Mutations in a minibinder against an (S)-ureidoglycine aminohydrolase cupin domain-containing protein

Target sequence: MVSTTARIPKVTVADVELDDWTLPDEAITDGNPVAKGKLLWQSDDKRLANGVWSCEPGSFNWEYTWDETIYFIEGEAVITDQDGVSVTCRAGDLFYVPIGTMTHWKVVAPVRKAFHFRSDDPVII

Starting binder, the initial template: SSEKIKKLFKLLKKKNLTEEDKKEIKKLLREIMKGPGPIQIFAFKSVFFNAAYEYKEKNGNEEDYKELKKIFRELLREVIEALDDDDDQ

Predicted complex (target, then binder):
């Protein structure tokens, strides 16, 4: 568990115990993608955050309402944007999704990712 | 809350929203976002914005799309202000 009073908060990503971050039923398009996550840190104004996220196989829609940098630790997902362009992301991939991107995620193998996002609006987790 | 969420998304599937529909959407959003329940607002925002986009794609109504997003953001600010007051204590 990360101390929020440390100047340099840290987790070992493989060891982080994740909370339920259940996807709304309306987002799910196939299967039962069970999502979990945990924030490492969030700024006082709630516009910046980073952490770890996981998701079991399944498919869902997600519009990015923030800019997100993503590093896949484990798993595989196919992410398709509003223009129909797909990117296959696997363990070891670093990628970025700008605000306003409409995506469909197909989680092929259980995903674990580290993320950092920047939002124009405060984010409530 | 599940029934309010279903009613909201049923409205968003209409081909054209009337002004009365938009008032009902705002009412439902307020009840969902301010009410107790299992909904995580950040995920709900994503789903709602996606539904508004799909509505726009069916009819080309960019103005309604922008209005729906604005309504959500205004309500979100109200929620955040309430939380900030609590956090100060």
């Amino acid at each position: 568990m990360v101390s929020t009073t440390a100047r340099i908060p840290k987790v070992t990503v493989a060891d982080v115990e994740l909370d339920d971050w259940t996807l709304p039923d309306e987002a799910i398009t196939d299967g039962n993608p069970v999502a979990k996550g945990k924030l490492l840190w969030q700024s006082d104004d709630k516009r910046l955050a980073n952490g770890v996220w996981s998701c079991e196989p399944g498919s869902f829609n997600w519009e990015y309402t923030w800019d997100e940098t993503i590093y896949f630790i484990e798993g595989e997902a196919v992410i398709t944007d509003q223009d129909g362009v797909s990117v296959t992301c696997r363990a070891g991939d670093l990628f970025y999704v700008p605000i306003g991107t409409m995506t469909h995620w197909k989680v092929v193998a259980p995903v674990r990712k580290a993320f950092h996002f920047r939002s124009d609006d405060p984010v409530i987790i | 809350s599940s029934e309010k969420i279903k009613k909201l998304f049923k409205l968003l599937k209409k081909k054209n929203l009337t002004e009365e529909d938009k008032k009902e959407i705002k009412k439902l959003l307020r009840e969902i976002m301010k009410g107790p329940g299992p909904i995580q607002i950040f995920a709900f925002k994503s789903v709602f914005f996606n539904a508004a986009y799909e509505y726009k794609e069916k009819n080309g109504n960019e103005e309604d799309y922008k209005e729906l997003k604005k309504i959500f953001r205004e309500l979100l600010r109200e929620v955040i202000e309430a939380l900030d007051d609590d956090d100060d204590q």

All structures and outcomes here come from computed predictions of the interface, not from measured affinities.

1. The first mutant combines F9→T, K45→E and D84→N. Binder F9 packs on target E26, K45 lies against target T65 and forms a salt bridge with D121, and D84 has no steady contact. The predicted effect on binding is a large impairment. No reliable complex emerges. Placing a negative charge beside target D121 is a plausible cause, but the three mutations cannot be separated.

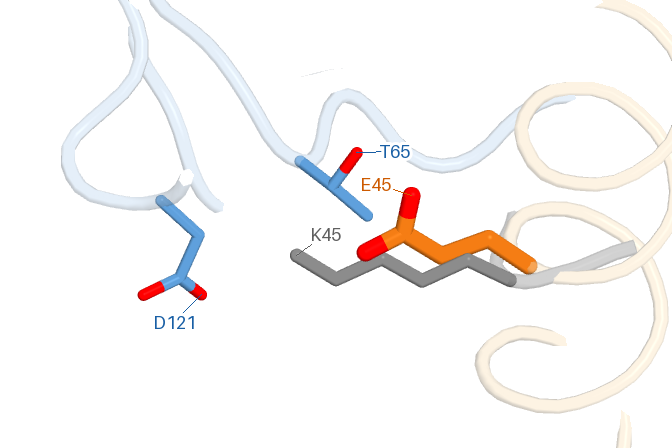
K45→E near target T65 and D121, with the old side chain gray, the new one orange and target residues blue. Dashes in these pictures mark polar contacts in a single prediction; the text goes by what most predictions agree on, which may be fewer bonds.

2. Binder I41 only grazes target I124, while F49 rests on target E63 and T65. If I41→V and F49→L are made, binding is likely to be much poorer. The binder has no well-defined placement. Both side chains remain hydrophobic but shrink, and losing the broad aromatic face at 49 may matter more than trimming the marginal contact at 41.

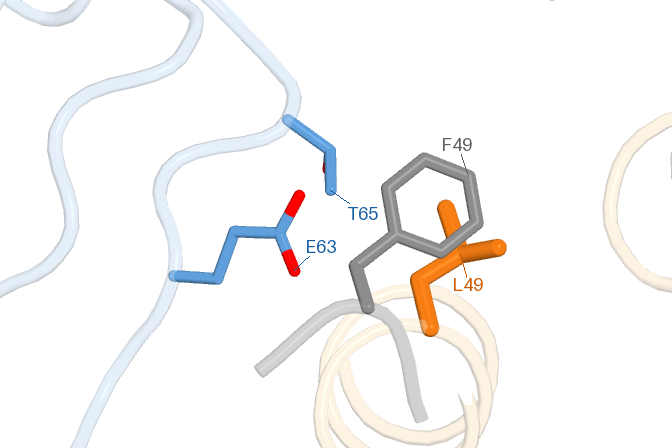
F49→L beside target E63 and T65.

3. Consider V47→K, at a helix 3 position that packs on target P24, E26 and A27. It is predicted to hurt binding severely. The model cannot dock this mutant with confidence. Although E26 offers an opposite charge, a long, charged lysine probably fits badly against the small nonpolar surfaces of P24 and A27.

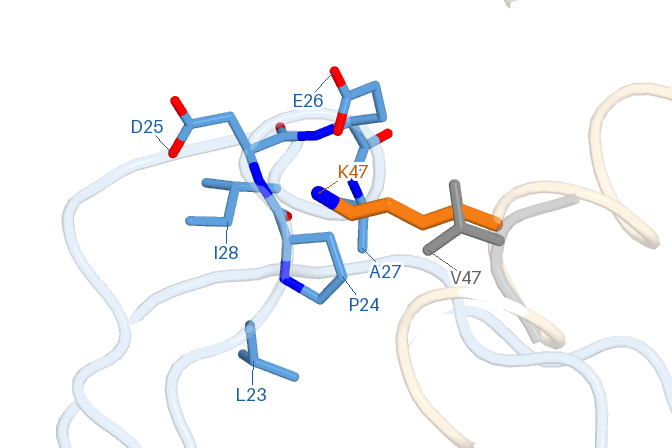
V47→K with target residues L23 through I28.

4. F9→H, V47→N and I80→Q alter binder residues that touch, respectively, target E26, the P24/E26/A27 patch, and P122 and I124. Computationally, this mutant compares very unfavorably with the template. Its position on the target is uncertain. Three hydrophobic contacts become more polar at once, which may make their burial costly, though none can be singled out.

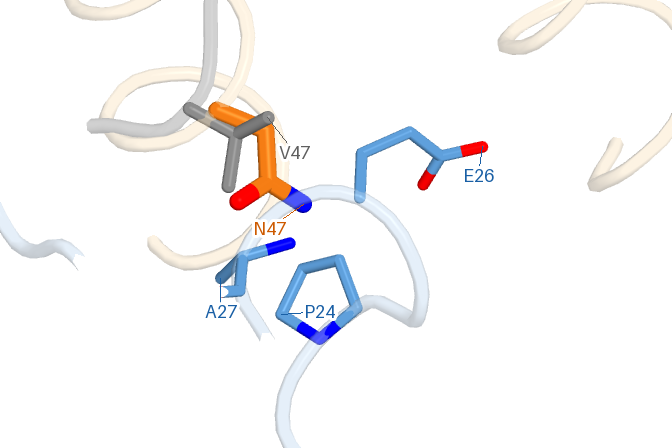
V47→N beside target P24, E26 and A27.

5. The next mutant carries F49→R, N50→W and Y53→L. Binder F49 covers target E63 and T65, N50 makes a backbone hydrogen bond to E63, and both N50 and Y53 touch target M102. Predicted binding is far weaker than that of the template. No dependable interface forms. Removing two aromatic rings and crowding position 50 with tryptophan could each contribute.

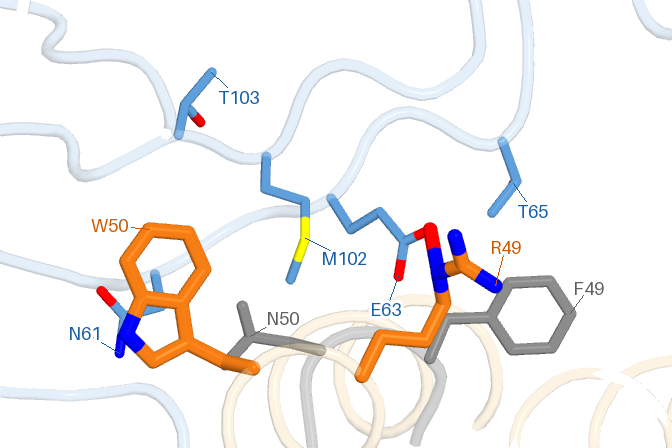
N50→W and F49→R near target N61, E63, T65, M102 and T103.

6. A43→V and S46→G lie a turn apart in helix 3. Binder A43 packs on target P24 and W62, while S46 touches W62 and hydrogen-bonds to the E63 backbone. The pair is a predicted gain for binding and becomes the template. V43 now packs on target W21, and G46 forms a backbone-to-backbone hydrogen bond with E63. Glycine may let the helix approach the target strand while valine adds nonpolar surface, but neither is tested alone. The gain comes despite binder F42 losing its packing on W62, V47 its packing on E26, and N50 its backbone bond to E63.

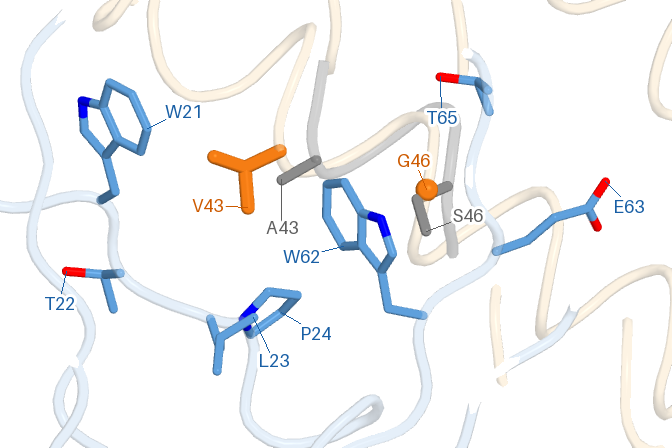
A43→V and S46→G among target W21 to P24, W62, E63 and T65.

7. E54→T replaces a binder glutamate that hydrogen-bonds to target N61. The probable result is a large impairment. The complex is no longer confidently modelled. Threonine may be too short to reach N61, and its β-branched side chain is also less suited to a helix.

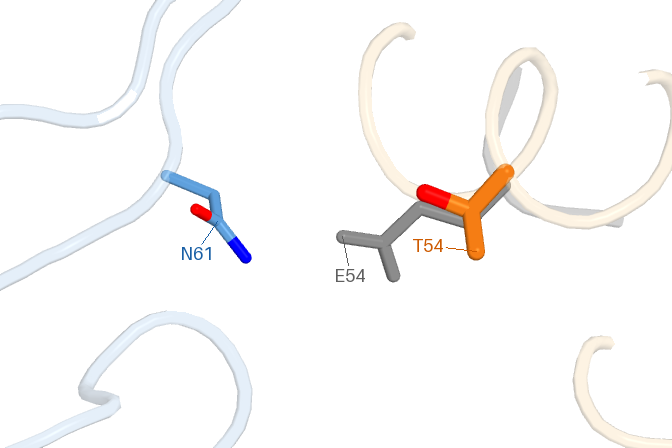
E54→T near target N61.

8. Binder I39, in the loop before helix 3, makes no consistent target contact. If I39→V is made, binding is likely to be better, and this mutant becomes the template. V39 packs on target P24. The slightly smaller side chain may allow the loop to settle against the proline ring.

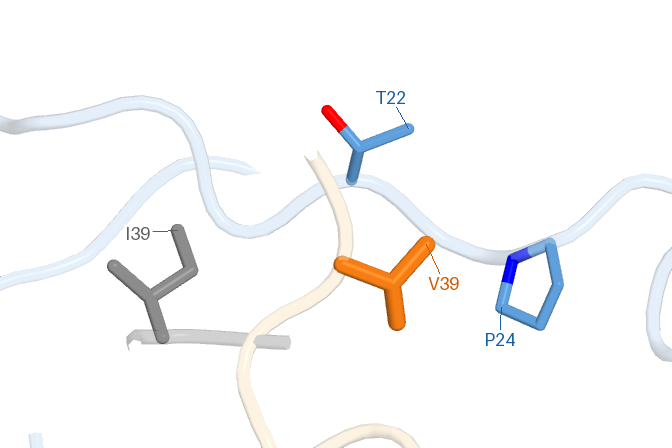
I39→V near target T22 and P24.

9. Next is F9→I, which changes the helix 1 ring that lies against target E26. It is expected to hurt binding greatly. No convincing bound arrangement is found. Isoleucine is still hydrophobic, so the shape and reach of phenylalanine appear to matter, either against E26 or within the binder's own fold. Threonine and histidine at this position also appear only in poorly ranked mutants, albeit alongside other mutations.

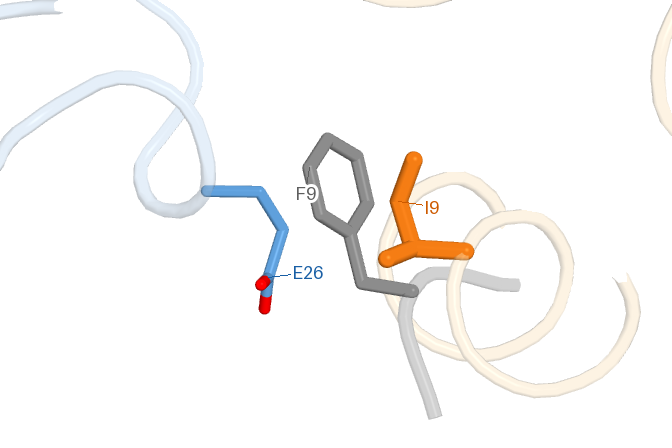
F9→I beside target E26.

10. V43→S changes a binder residue that, in the current template, lightly brushes target W21, T22, L23, P24 and W62. Computationally, the mutant binds far less favorably than the template. Its docking is unreliable. The starting design has alanine here, so small size alone is an unlikely explanation. More probably, a hydroxyl group is poorly accommodated in this largely nonpolar recess.

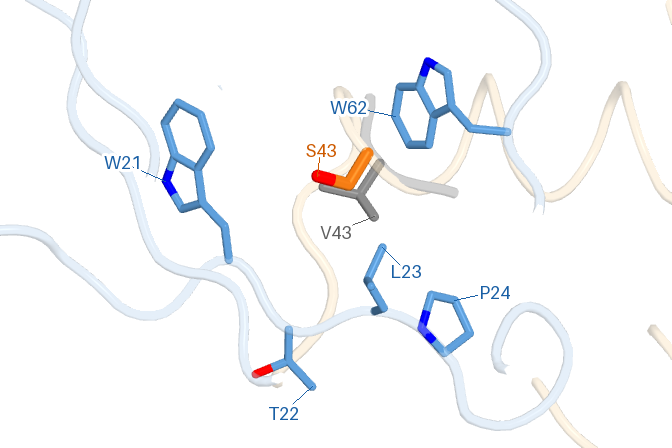
V43→S among target W21, T22, L23, P24 and W62.

11. The N50→L mutant replaces a binder side chain that now packs on target N61 and W62. Its predicted binding is much weaker than the template's. The model settles on no clear pose. Leucine is somewhat bulkier than asparagine and may not fit between the helix and the target strand, which would also be consistent with the earlier tryptophan mutant.

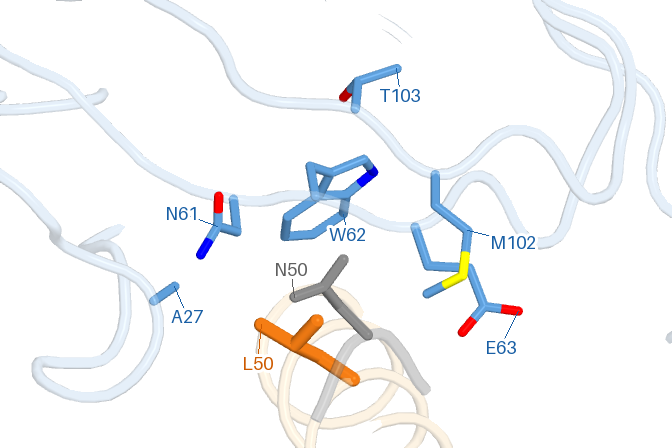
N50→L near target A27, N61, W62, E63, M102 and T103.

12. Binder I5, in helix 1, packs on target P24 and E26. I5→E is a large predicted loss for binding. No trustworthy complex results. The mutation removes hydrophobic packing and places a carboxylate near that of target E26, so charge repulsion is a reasonable explanation.

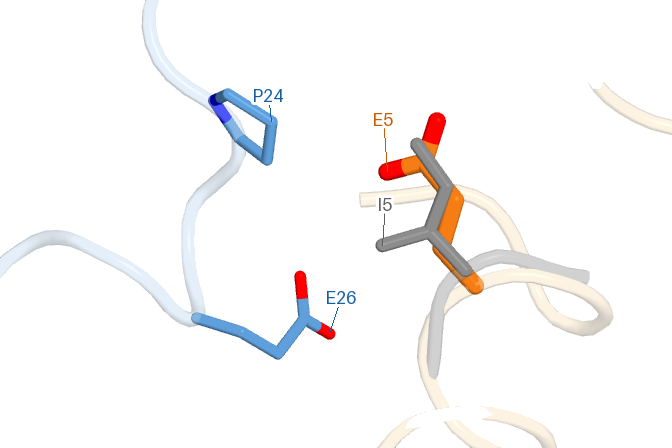
I5→E beside target P24 and E26.

13. N50→A returns to the binder asparagine lying on target N61 and W62. The probable effect is a large improvement, and the mutant becomes the template. A50 keeps both contacts and adds target M102. Binder E54 also gains packing on M102, and K69 forms a salt bridge with target E63, while I5 loses its contact with P24. Given the leucine result, the benefit seems to come from small size rather than hydrophobicity alone: a helix-favoring methyl group may let the surfaces sit closer together.

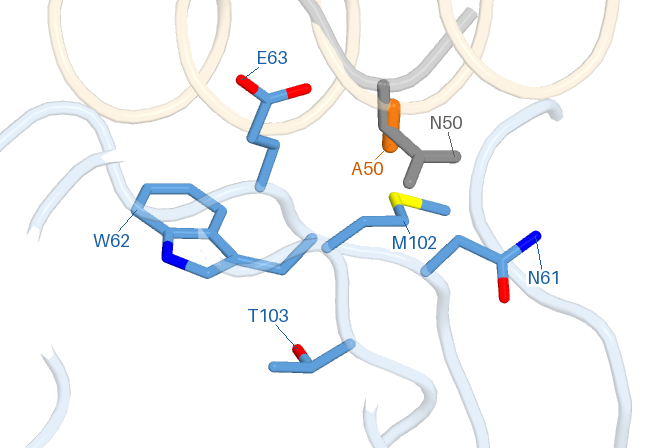
N50→A near target N61, W62, E63, M102 and T103.

14. Binder D87, at the end of helix 4, has no lasting contact with the target. If D87→E is made, binding is likely to be comparable, and the template is retained. E87 likewise stays clear of the target, so lengthening the side chain while keeping its charge presumably changes little.

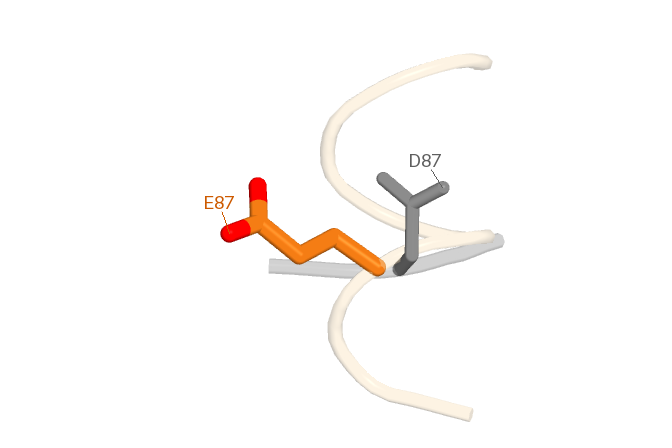
D87→E, with no target residue close enough to be drawn.

15. Consider V43→P with A50→R. Binder V43 packs on target W21, and A50 on N61, W62 and M102. Together the mutations are predicted to hurt binding severely. The binder cannot be placed with any certainty. Proline may distort helix 3, and arginine is probably too large for position 50. Either could account for the result.

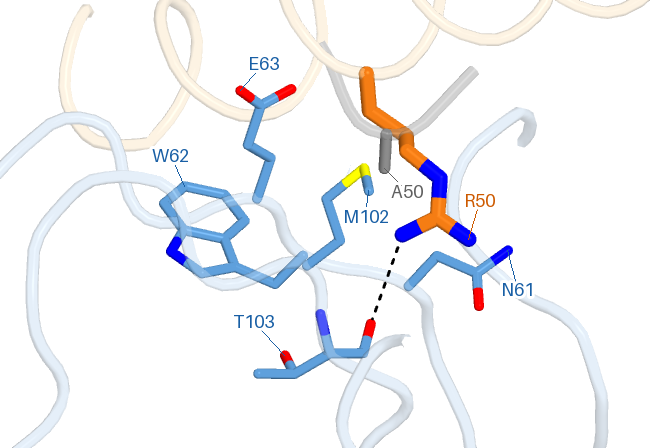
A50→R near target N61, W62, E63, M102 and T103.

16. This mutant combines Q40→P, V47→A and L83→E. Binder Q40 skims target D20, W21 and I125, V47 packs on P24, A27 and W62, and L83 packs on I124. Computationally, the mutant binds more favorably than the template and replaces it. P40 packs on target W21, A47 retains only P24, E83 makes no regular contact, and V43 gains target L23. Proline may steady the loop against the tryptophan while alanine permits a closer fit, but their contributions are unresolved, and L83→E may simply be tolerated.

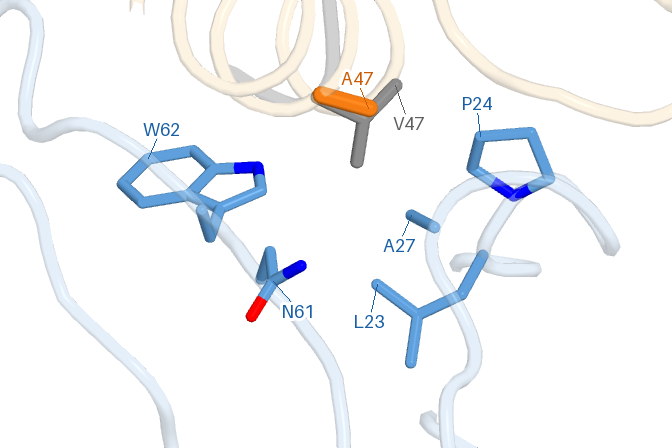
V47→A near target L23, P24, A27, N61 and W62.

The best design carries I39→V, Q40→P, A43→V, S46→G, V47→A, N50→A and L83→E. It ranks far above the starting binder and has a confidently predicted interface.

Final sequence: SSEKIKKLFKLLKKKNLTEEDKKEIKKLLREIMKGPGPVPIFVFKGAFFAAAYEYKEKNGNEEDYKELKKIFRELLREVIEAEDDDDDQ

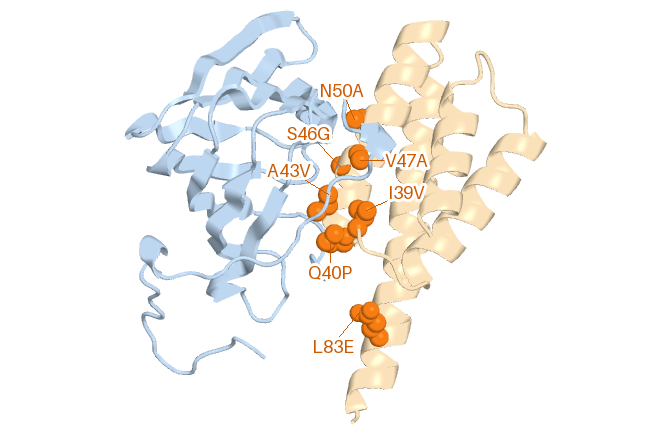
The final complex, with the target pale blue, the binder pale orange and side chains that differ from the start as orange spheres.

The predictions favor a binder whose helix 3 presents small residues to the target. Binder G46 hydrogen-bonds to the E63 backbone, A47 meets P24, and A50 fits against N61, W62 and M102, with position 50 giving the clearest evidence for small size. Nonpolar side chains suit the neighboring target loop: binder V39 lies on P24, P40 on W21, and V43 on W21 and L23.

Aromatic residues flank this center. Binder F42 covers target W21, W66, V123 and I125, although it is never varied. F49 lies on target E63 and T65, Y53 on Q82 and M102, and F9 on E26. Binder I80 adds hydrophobic packing on target I124. The target's acidic groups are met by salt bridges from binder K45 to D121 and K69 to E63, and by a hydrogen bond from binder Y65 to E63. Glutamate is preferred to threonine at binder position 54.

The predictions disfavor bulky residues at binder position 50, lysine at 47, serine at 43, isoleucine at 9 and glutamate at 5. Reversing the charge at 45, replacing F49 and putting proline at 43 also look risky, though these are seen only in combination with other mutations.